# Fitting a nanobody to a Nudix hydrolase

How can a nanobody cover an oily surface without stranding the polar groups around it? That is the problem posed by this site on a Nudix hydrolase domain-containing protein from Actinomycetes, where leucines and aromatic rings lie among acidic side chains and exposed backbone. All structures and binding effects below are predictions from computer-modelled interfaces, not measurements.

Target sequence: MTGRTRPGPRAADARPAAVLILFGDGPDGPDVLLLERAAELRSHASQPAFPGGAADATDADRAATALREAAEEVGLDPAGVEVLAVASPLYLQASHYLVTPVLAWWHTPCAVAPVDLAETSFVSRVPLAELADPVNRVMLRYAQGGLLSPAFQVHGMLVWGFTAGILDILLRLGGWERPWNHTAVVDYPPNAPRDERHHR

Starting nanobody (VHH): QLQLVESGGGLVQAGGSMRLSCAASGFTRTTYVGWHRQAPGKQRELVAKIFLFFANYDDSVKGRFTISRDNTKNTVYLQMNSLKVEDTAVYYCAASNIGRPSRETYWGQGTQVTVSS

The predicted pose of the binder on its target:
Amino acid sequence: MTGRTRPGPRAADARPAAVLILFGDGPDGPDVLLLERAAELRSHASQPAFPGGAADATDADRAATALREAAEEVGLDPAGVEVLAVASPLYLQASHYLVTPVLAWWHTPCAVAPVDLAETSFVSRVPLAELADPVNRVMLRYAQGGLLSPAFQVHGMLVWGFTAGILDILLRLGGWERPWNHTAVVDYPPNAPRDERHHR
Amino acid sequence: QLQLVESGGGLVQAGGSMRLSCAASGFTRTTYVGWHRQAPGKQRELVAKIFLFFANYDDSVKGRFTISRDNTKNTVYLQMNSLKVEDTAVYYCAASNIGRPSRETYWGQGTQVTVSS
């Protein structure tokens, strides 16, 4: 995150958004809060994510955006959260969002659960040790012809894309990273036969 | 308990530069560190903070101050450039190790920074 900007068009009209990277000290050690977005039609990959979303006009800053979205999505009580740092925004070309990562500490955990199952299917505190465990780390090939990128298989989720990229960097910056096998490849979606790419 | 040692303060002319240091043997890669200052007759205010190499600044110092960490020396620095008379204050570092059973903030003794016109 620090010192890196994703290549691609710099759009001054990109919509601002934020994600909450919420660290805590749960029963299985240090953890981070992840959710999985609901998928009404299973034509796309399930998308584990940090809590977060688009800014609205009432948000005082991007930290406020992240906390409001987490409260709306999973019932997080922002009074139990301290913002530790706000990272530089990252441009997500596919969605045309400028996403600000907000790093925070969950000093007073509360119960969390999906608020609206039409939007959020699952929420979990994921131990950092589980994310760092080499058996849970794979390279992902998303869709036909896709480039390989790091991913995580944790808590019944396949974590990939933007979220996995952030987690990968955070494990390295926090000193949690362990050596892992970059030749272990998982294709996603795993149930898509190659002949279904035909036009019929 | 963290024992924080600030150093690097002193007298400097306006427009000059100075680097403050905050060291503790108990710093880890996940130690949250902030620099605060208190001018005469004013309340203590946060001017910069750092977590995992992500830094944030108060608007009054953005572009002039840089907080950084060196994990090999267990030290956090505040580089202060383009100093102004209004930057005159006692500067304190504050630190907390995230994940401790009781999150407490530990403070250094303070170091005086005086900016003369």
């Amino acid at each position: 995150m620090t010192g890196r900007t994703r290549p691609g068009p710099r759009a001054a009209d990109a919509r601002p958004a934020a994600v909450l990277i919420l660290f805590g000290d749960g029963p299985d050690g240090p953890d981070v809060l992840l959710l999985e977005r609901a998928a009404e039609l299973r034509s796309h990959a399930s998308q584990p994510a940090f809590p977060g979303g688009a800014a609205d006009a009432t948000d005082a800053d991007r930290a406020a955006t992240a906390l409001r979205e987490a409260a709306e999505e999973v019932g997080l009580d922002p009074a139990g959260v301290e913002v530790l740092a706000v990272a530089s925004p990252l441009y997500l070309q596919a969605s045309h969002y400028l996403v600000t990562p907000v790093l925070a500490w969950w000093h007073t955990p509360c119960a969390v659960a999906p608020v609206d199952l039409a939007e959020t299917s699952f929420v979990s505190r994921v131990p950092l040790a589980e994310l760092a465990d080499p058996v849970n780390r794979v390279m992902l090939r998303y869709a036909q012809g896709g480039l390989l990128s790091p991913a995580f298989q944790v808590h019944g989720m396949l974590v990939w894309g933007f979220t996995a990229g952030i987690l990968d960097i955070l494990l390295r910056l926090g000193g949690w990273e362990r050596p892992w096998n970059h030749t272990a490849v998982v294709d996603y979606p795993p149930n898509a036969p190659r002949d279904e790419r035909h036009h019929r | 308990q963290l024992q924080l040692v600030e150093s690097g303060g002193g007298l400097v002319q306006a427009g000059g530069s100075m680097r403050l240091s905050c060291a503790a043997s108990g710093f880890t890669r996940t130690t949250y560190v902030g620099w605060h200052r208190q001018a005469p007759g004013k309340q203590r205010e946060l001017v910069a903070k750092i977590f995992l190499f992500f830094a944030n600044y108060d608007d009054s110092v953005k572009g002039r101050f840089t907080i950084s960490r060196d994990n090999t020396k267990n030290t956090v620095y505040l580089q202060m450039n383009s100093l102004k008379v209004e930057d005159t204050a006692v500067y304190y570092c504050a630190a907390s190790n995230i994940g401790r059973p009781s999150r407490e903030t530990y403070w250094g003794q303070g170091t005086q920074v005086t900016v003369s016109s």

Residues are numbered sequentially along each chain, not by an antibody scheme. Each trial makes one binder mutation in the parent, the best design so far, and is compared with it.

## Trial 1: I98Y

What happens when I98 in CDR3 becomes tyrosine?

Result: I98Y is predicted to weaken binding greatly. Isoleucine rests against the target's L84 and W105, whereas the variant cannot be placed reliably. The longer, rigid ring may not fit this space.

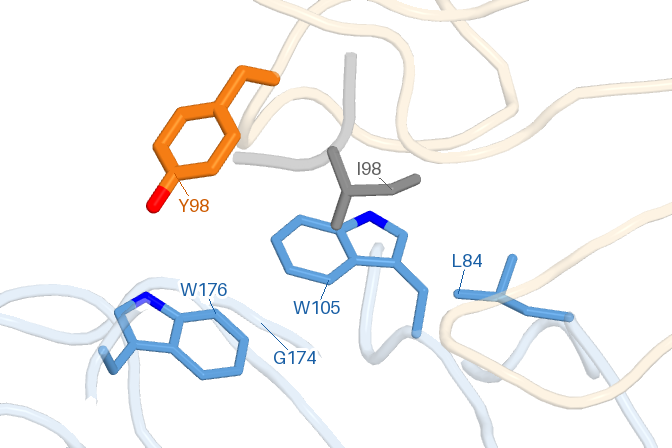
I98Y laid onto the parent's pose, with the old side chain gray, the new one orange and target residues L84, W105, G174 and W176 blue. These views use one predicted model apiece and draw its polar contacts as dashes; the text counts only contacts that most of the models share.

## Trial 2: F53E

How does glutamate compare with F53 in CDR2?

Result: The predicted effect is positive, and F53E is carried forward. Both side chains touch target L173, while binder R29 loses a hydrogen bond to the backbone of target R172. These contacts do not explain the gain.

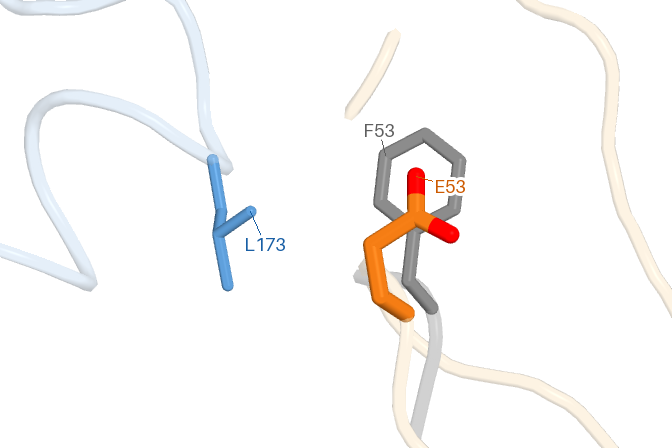
F53E beside target L173.

## Trial 3: K49F

What follows from replacing K49 in CDR2 with phenylalanine?

Result: Predicted binding is far weaker. In the parent, lysine donates hydrogen bonds to the backbone of target V83 and L84. Phenylalanine has no side-chain donor, which may be why the variant finds no dependable binding position.

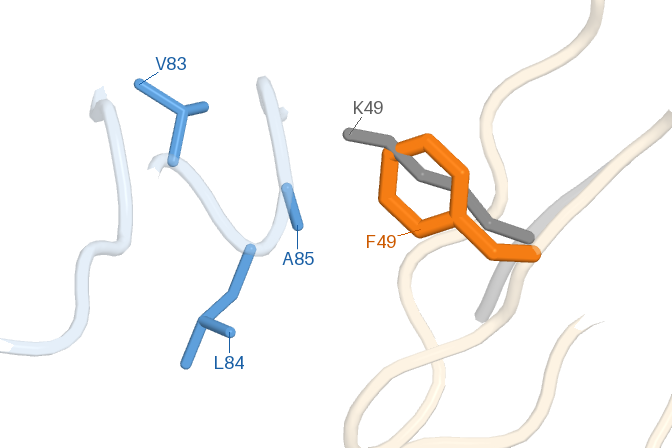
K49F with target V83, L84 and A85.

## Trial 4: L52M

What does methionine do in place of L52 in CDR2?

Result: Predicted binding is essentially unchanged, so leucine stays. Leucine touches target L173, and methionine also reaches L170 and W176. Binder R100 gains a hydrogen bond to the backbone of target D25, yet the added contacts bring no clear benefit.

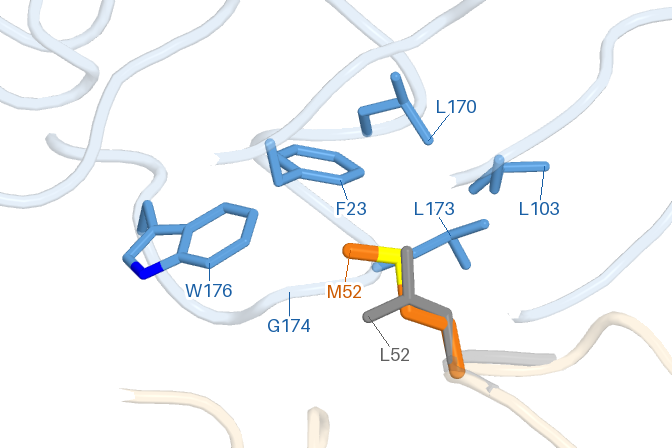
L52M among target F23, L103, L170, L173, G174 and W176.

## Trial 5: R29E

What is the effect of reversing the charge of R29 in CDR1 with glutamate?

Result: R29E is predicted to weaken binding. Either residue lies against target G174, so the contacts alone give no reason. Plausibly, the backbone carbonyls at this helix end suit a positive hydrogen-bond donor better than an acid.

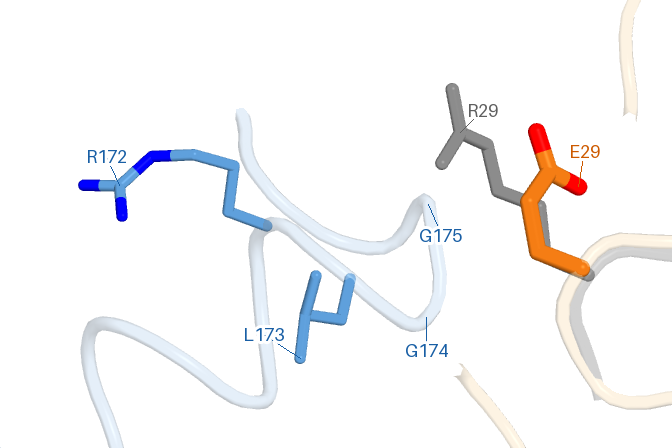
R29E near target R172, L173, G174 and G175.

## Trial 6: P101T

How does the design respond when P101 in CDR3 becomes threonine?

Result: The predicted effect is neutral, and the parent is kept. Proline only grazes target D25, and threonine makes no lasting contact, suggesting that this position contributes little.

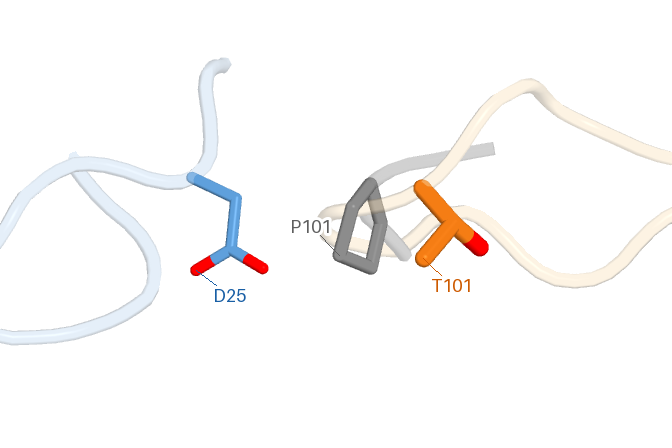
P101T near target D25.

## Trial 7: F54I

What if isoleucine replaces the ring of F54 in CDR2?

Result: Modelled binding stays about level, and F54 is retained. Phenylalanine covers target A87, L103 and L173. Isoleucine trades L173 for A85, while binder L52 picks up target F23. A nonpolar side chain seems sufficient here, aromatic or not.

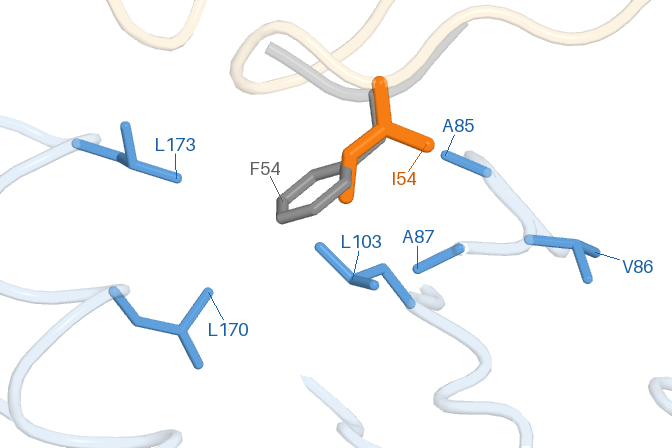
F54I with target A85, V86, A87, L103, L170 and L173.

## Trial 8: L52F

How does phenylalanine fare in place of L52?

Result: The predicted effect is negative. The ring extends the contact from target L173 to F23, L103, L170, G174 and W176, and binder R29 gains target G175 and a hydrogen bond to the R172 backbone. However, binder T30 loses target G174, and binder E53 loses target L173. The ring may win its contacts at its neighbours' expense.

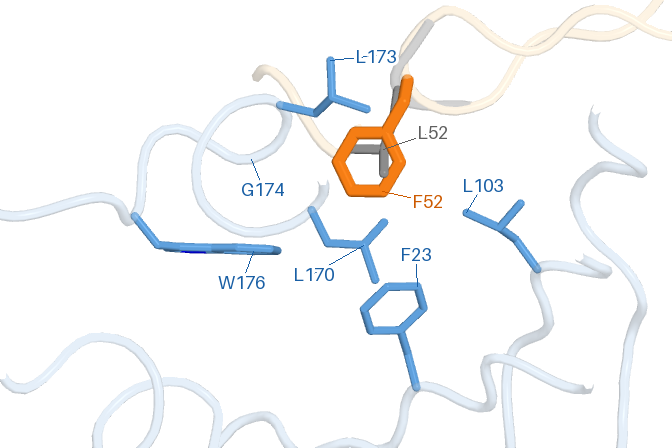
L52F among target F23, L103, L170, L173, G174 and W176.

## Trial 9: G99F

What comes of changing G99 in CDR3 to phenylalanine?

Result: G99F is predicted to strengthen binding and joins F53E in the parent. Glycine merely brushes target D25 and W105, whereas phenylalanine nestles against F23, P30, W105 and W176. It probably buries a largely aromatic patch that glycine leaves uncovered.

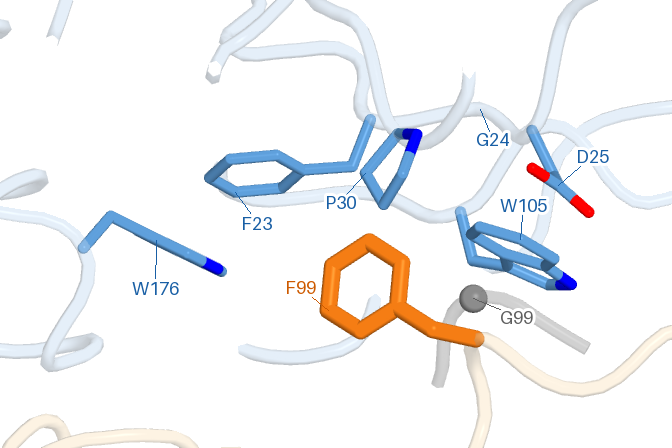
G99F with target F23, G24, D25, P30, W105 and W176.

## Trial 10: L52Y

In this new parent, what does tyrosine do in place of L52?

Result: Binding is predicted to weaken. Tyrosine keeps target L173, adds L170 and G174, and hydrogen-bonds to the L170 backbone. Meanwhile, binder E53 and F54 both lose target L173, and binder R29 shifts its packing from target G174 to L173. Taken together, the variants at position 52 suggest room for a flexible chain but crowding by a ring.

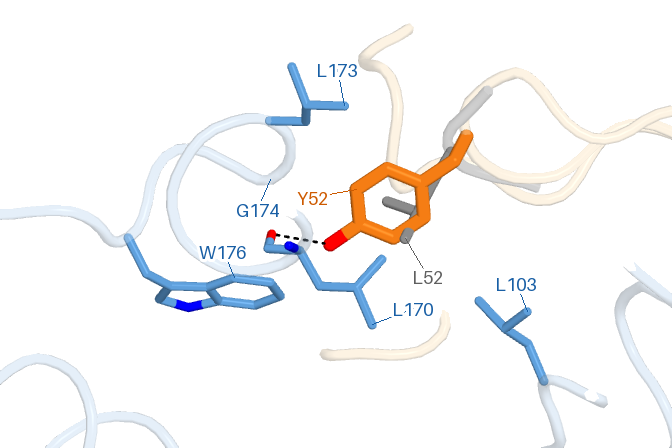
L52Y among target L103, L170, L173, G174 and W176.

## Trial 11: N56D

What happens when N56 in CDR2 becomes aspartate?

Result: The predicted effect is strongly negative. Asparagine lies against target A85 and V86 and hydrogen-bonds to the V86 backbone, but aspartate holds no stable contact. Binder K49 also loses its bond to target L84, although binder F54 gains target A85. The likely cause is that a carboxylate cannot donate a hydrogen bond and is costly to bury.

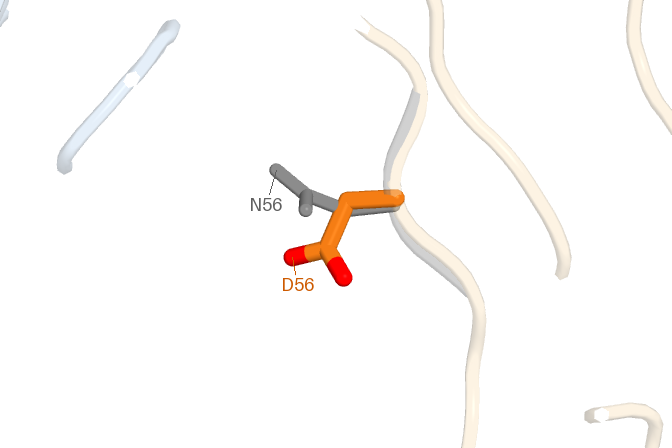
N56D with the parent laid onto the new pose and no target residue close enough to draw.

## Trial 12: N56P

How does proline compare with N56?

Result: N56P is predicted to weaken binding sharply. No trustworthy pose emerges to compare with asparagine's contacts at target A85 and V86. Proline, like aspartate, lacks the side-chain amide, and it may also distort the binder's backbone.

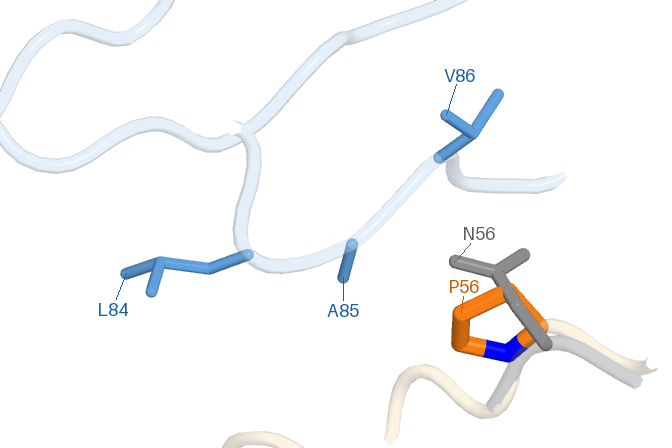
N56P with target L84, A85 and V86.

## Trial 13: F51L

What is the effect of exchanging F51 in CDR2 for leucine?

Result: Computed binding is much weaker. Phenylalanine spans target F23, L84 and L103, while leucine keeps only the last two. The ring's reach to F23 appears important, so being nonpolar is probably not enough here.

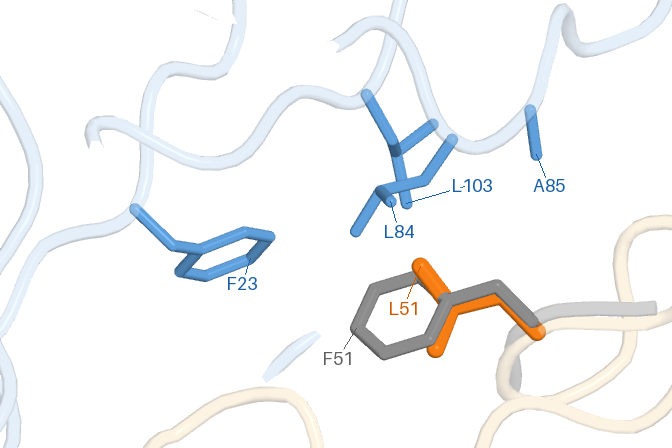
F51L with target F23, L84, A85 and L103.

## Trial 14: R29L

What if R29 becomes leucine?

Result: The predicted effect is large and negative. In this parent, arginine touches target G174 and hydrogen-bonds to the L173 backbone. Leucine makes no persistent contact, and binder T30 and F99 lose target W176 and W105, respectively. Since glutamate also falls short, arginine's long reach and donor groups probably matter.

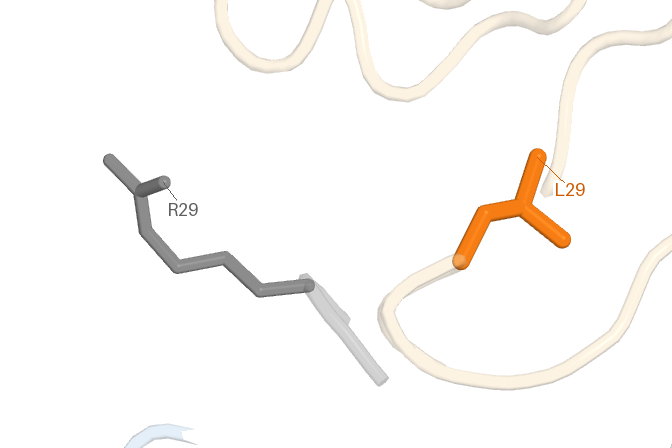
R29L with the parent overlaid on the new pose and no target residue within drawing range.

## Trial 15: T30F

How does phenylalanine fare in place of T30 in CDR1?

Result: T30F is predicted to weaken binding substantially. Threonine sits against target G174 and W176. Phenylalanine settles on neither, and binder R29 also loses target G174. The ring may be too large for this close approach.

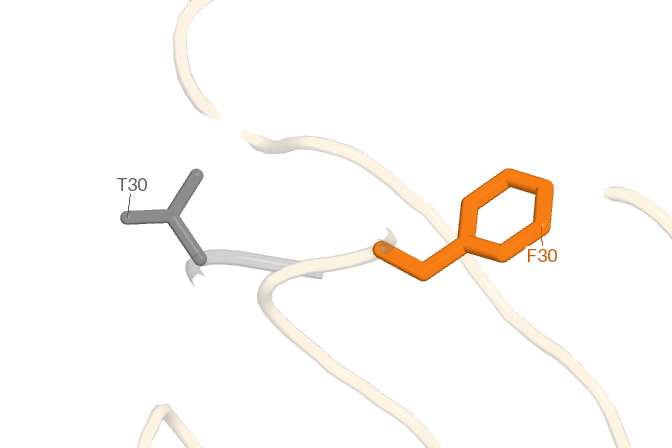
T30F with the parent laid onto the new pose and no target residue near enough to show.

## Trial 16: F54K

What follows when F54 becomes lysine?

Result: Predicted binding weakens greatly. Lysine touches target A85 instead of A87, L103 and L173, and the nanobody shifts. Binder Y32 gains a hydrogen bond to target E82, and binder K49 swaps its bond to target L84 for a salt bridge with E82. Binder T30 trades target W176 for L173, and binder R29 loses target G174. Because isoleucine is tolerated, the likely problem is a charge on a nonpolar patch.

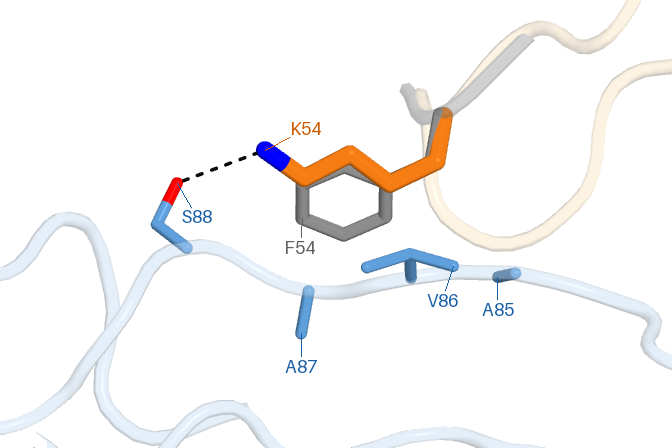
F54K with the parent laid onto the new pose, near target A85, V86, A87 and S88.

## Trial 17: R100G

What does glycine do in place of R100 in CDR3?

Result: R100G is predicted to strengthen binding and is kept. Arginine has no consistent target contact, whereas the glycine backbone hydrogen-bonds to target D25. Target W105 gains packing from binder S96 and a hydrogen bond with the backbone of binder I98. Binder F99 exchanges target W105 for G24, and binder K49 loses its bond to target L84. Glycine's flexibility may let the loop settle more closely.

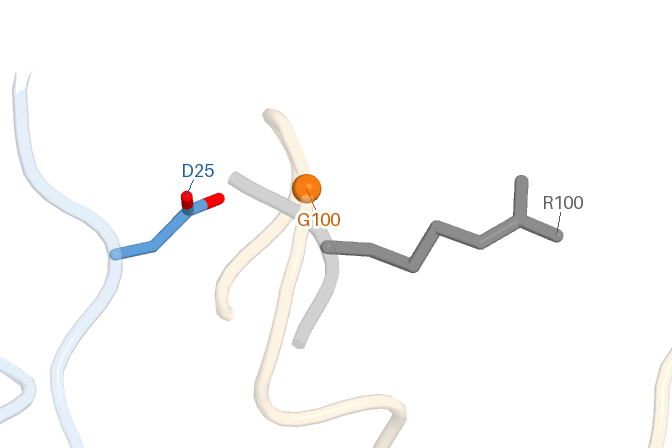
R100G beside target D25.

## The design with F53E, G99F and R100G

The best design combines these three mutations. Its interface is modelled with confidence, and it is predicted to bind far more strongly than the starting nanobody.

Final sequence: QLQLVESGGGLVQAGGSMRLSCAASGFTRTTYVGWHRQAPGKQRELVAKIFLEFANYDDSVKGRFTISRDNTKNTVYLQMNSLKVEDTAVYYCAASNIFGPSRETYWGQGTQVTVSS

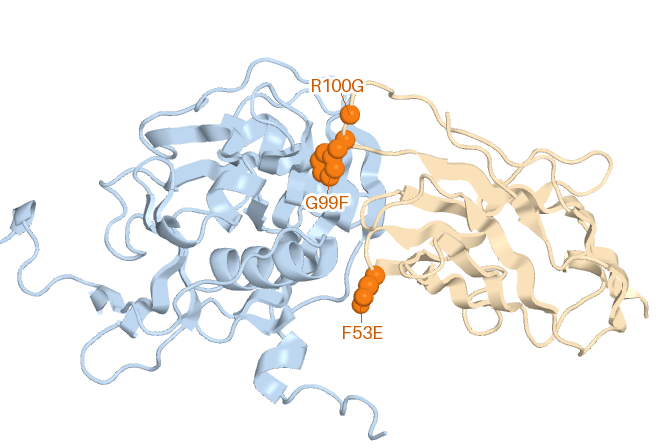
The whole final complex, with the target pale blue, the binder pale orange and side chains that differ from the start as orange spheres.

## What this target wants from a binder

The predictions favor a nonpolar core. Binder F51 supplies a ring for target F23, L84 and L103, and binder F99 another for target F23, P30 and W176. Binder position 54 accepts phenylalanine or isoleucine, 52 accepts leucine or methionine, and 98 prefers isoleucine to tyrosine.

Around that core, they favor hydrogen bonds to the target's backbone, from binder R29, K49 and N56 to target L173, V83 and V86, respectively. They also favor a compact threonine at binder position 30, a flexible glycine at 100 and, for unclear reasons, glutamate at 53.

On the binder, the predictions argue against rings at 30, 52 and 98, lysine at 54, shrinking F51, and removing the donors at 29, 49 and 56. Extra contacts alone do not ensure stronger predicted binding, particularly when neighbouring residues lose theirs.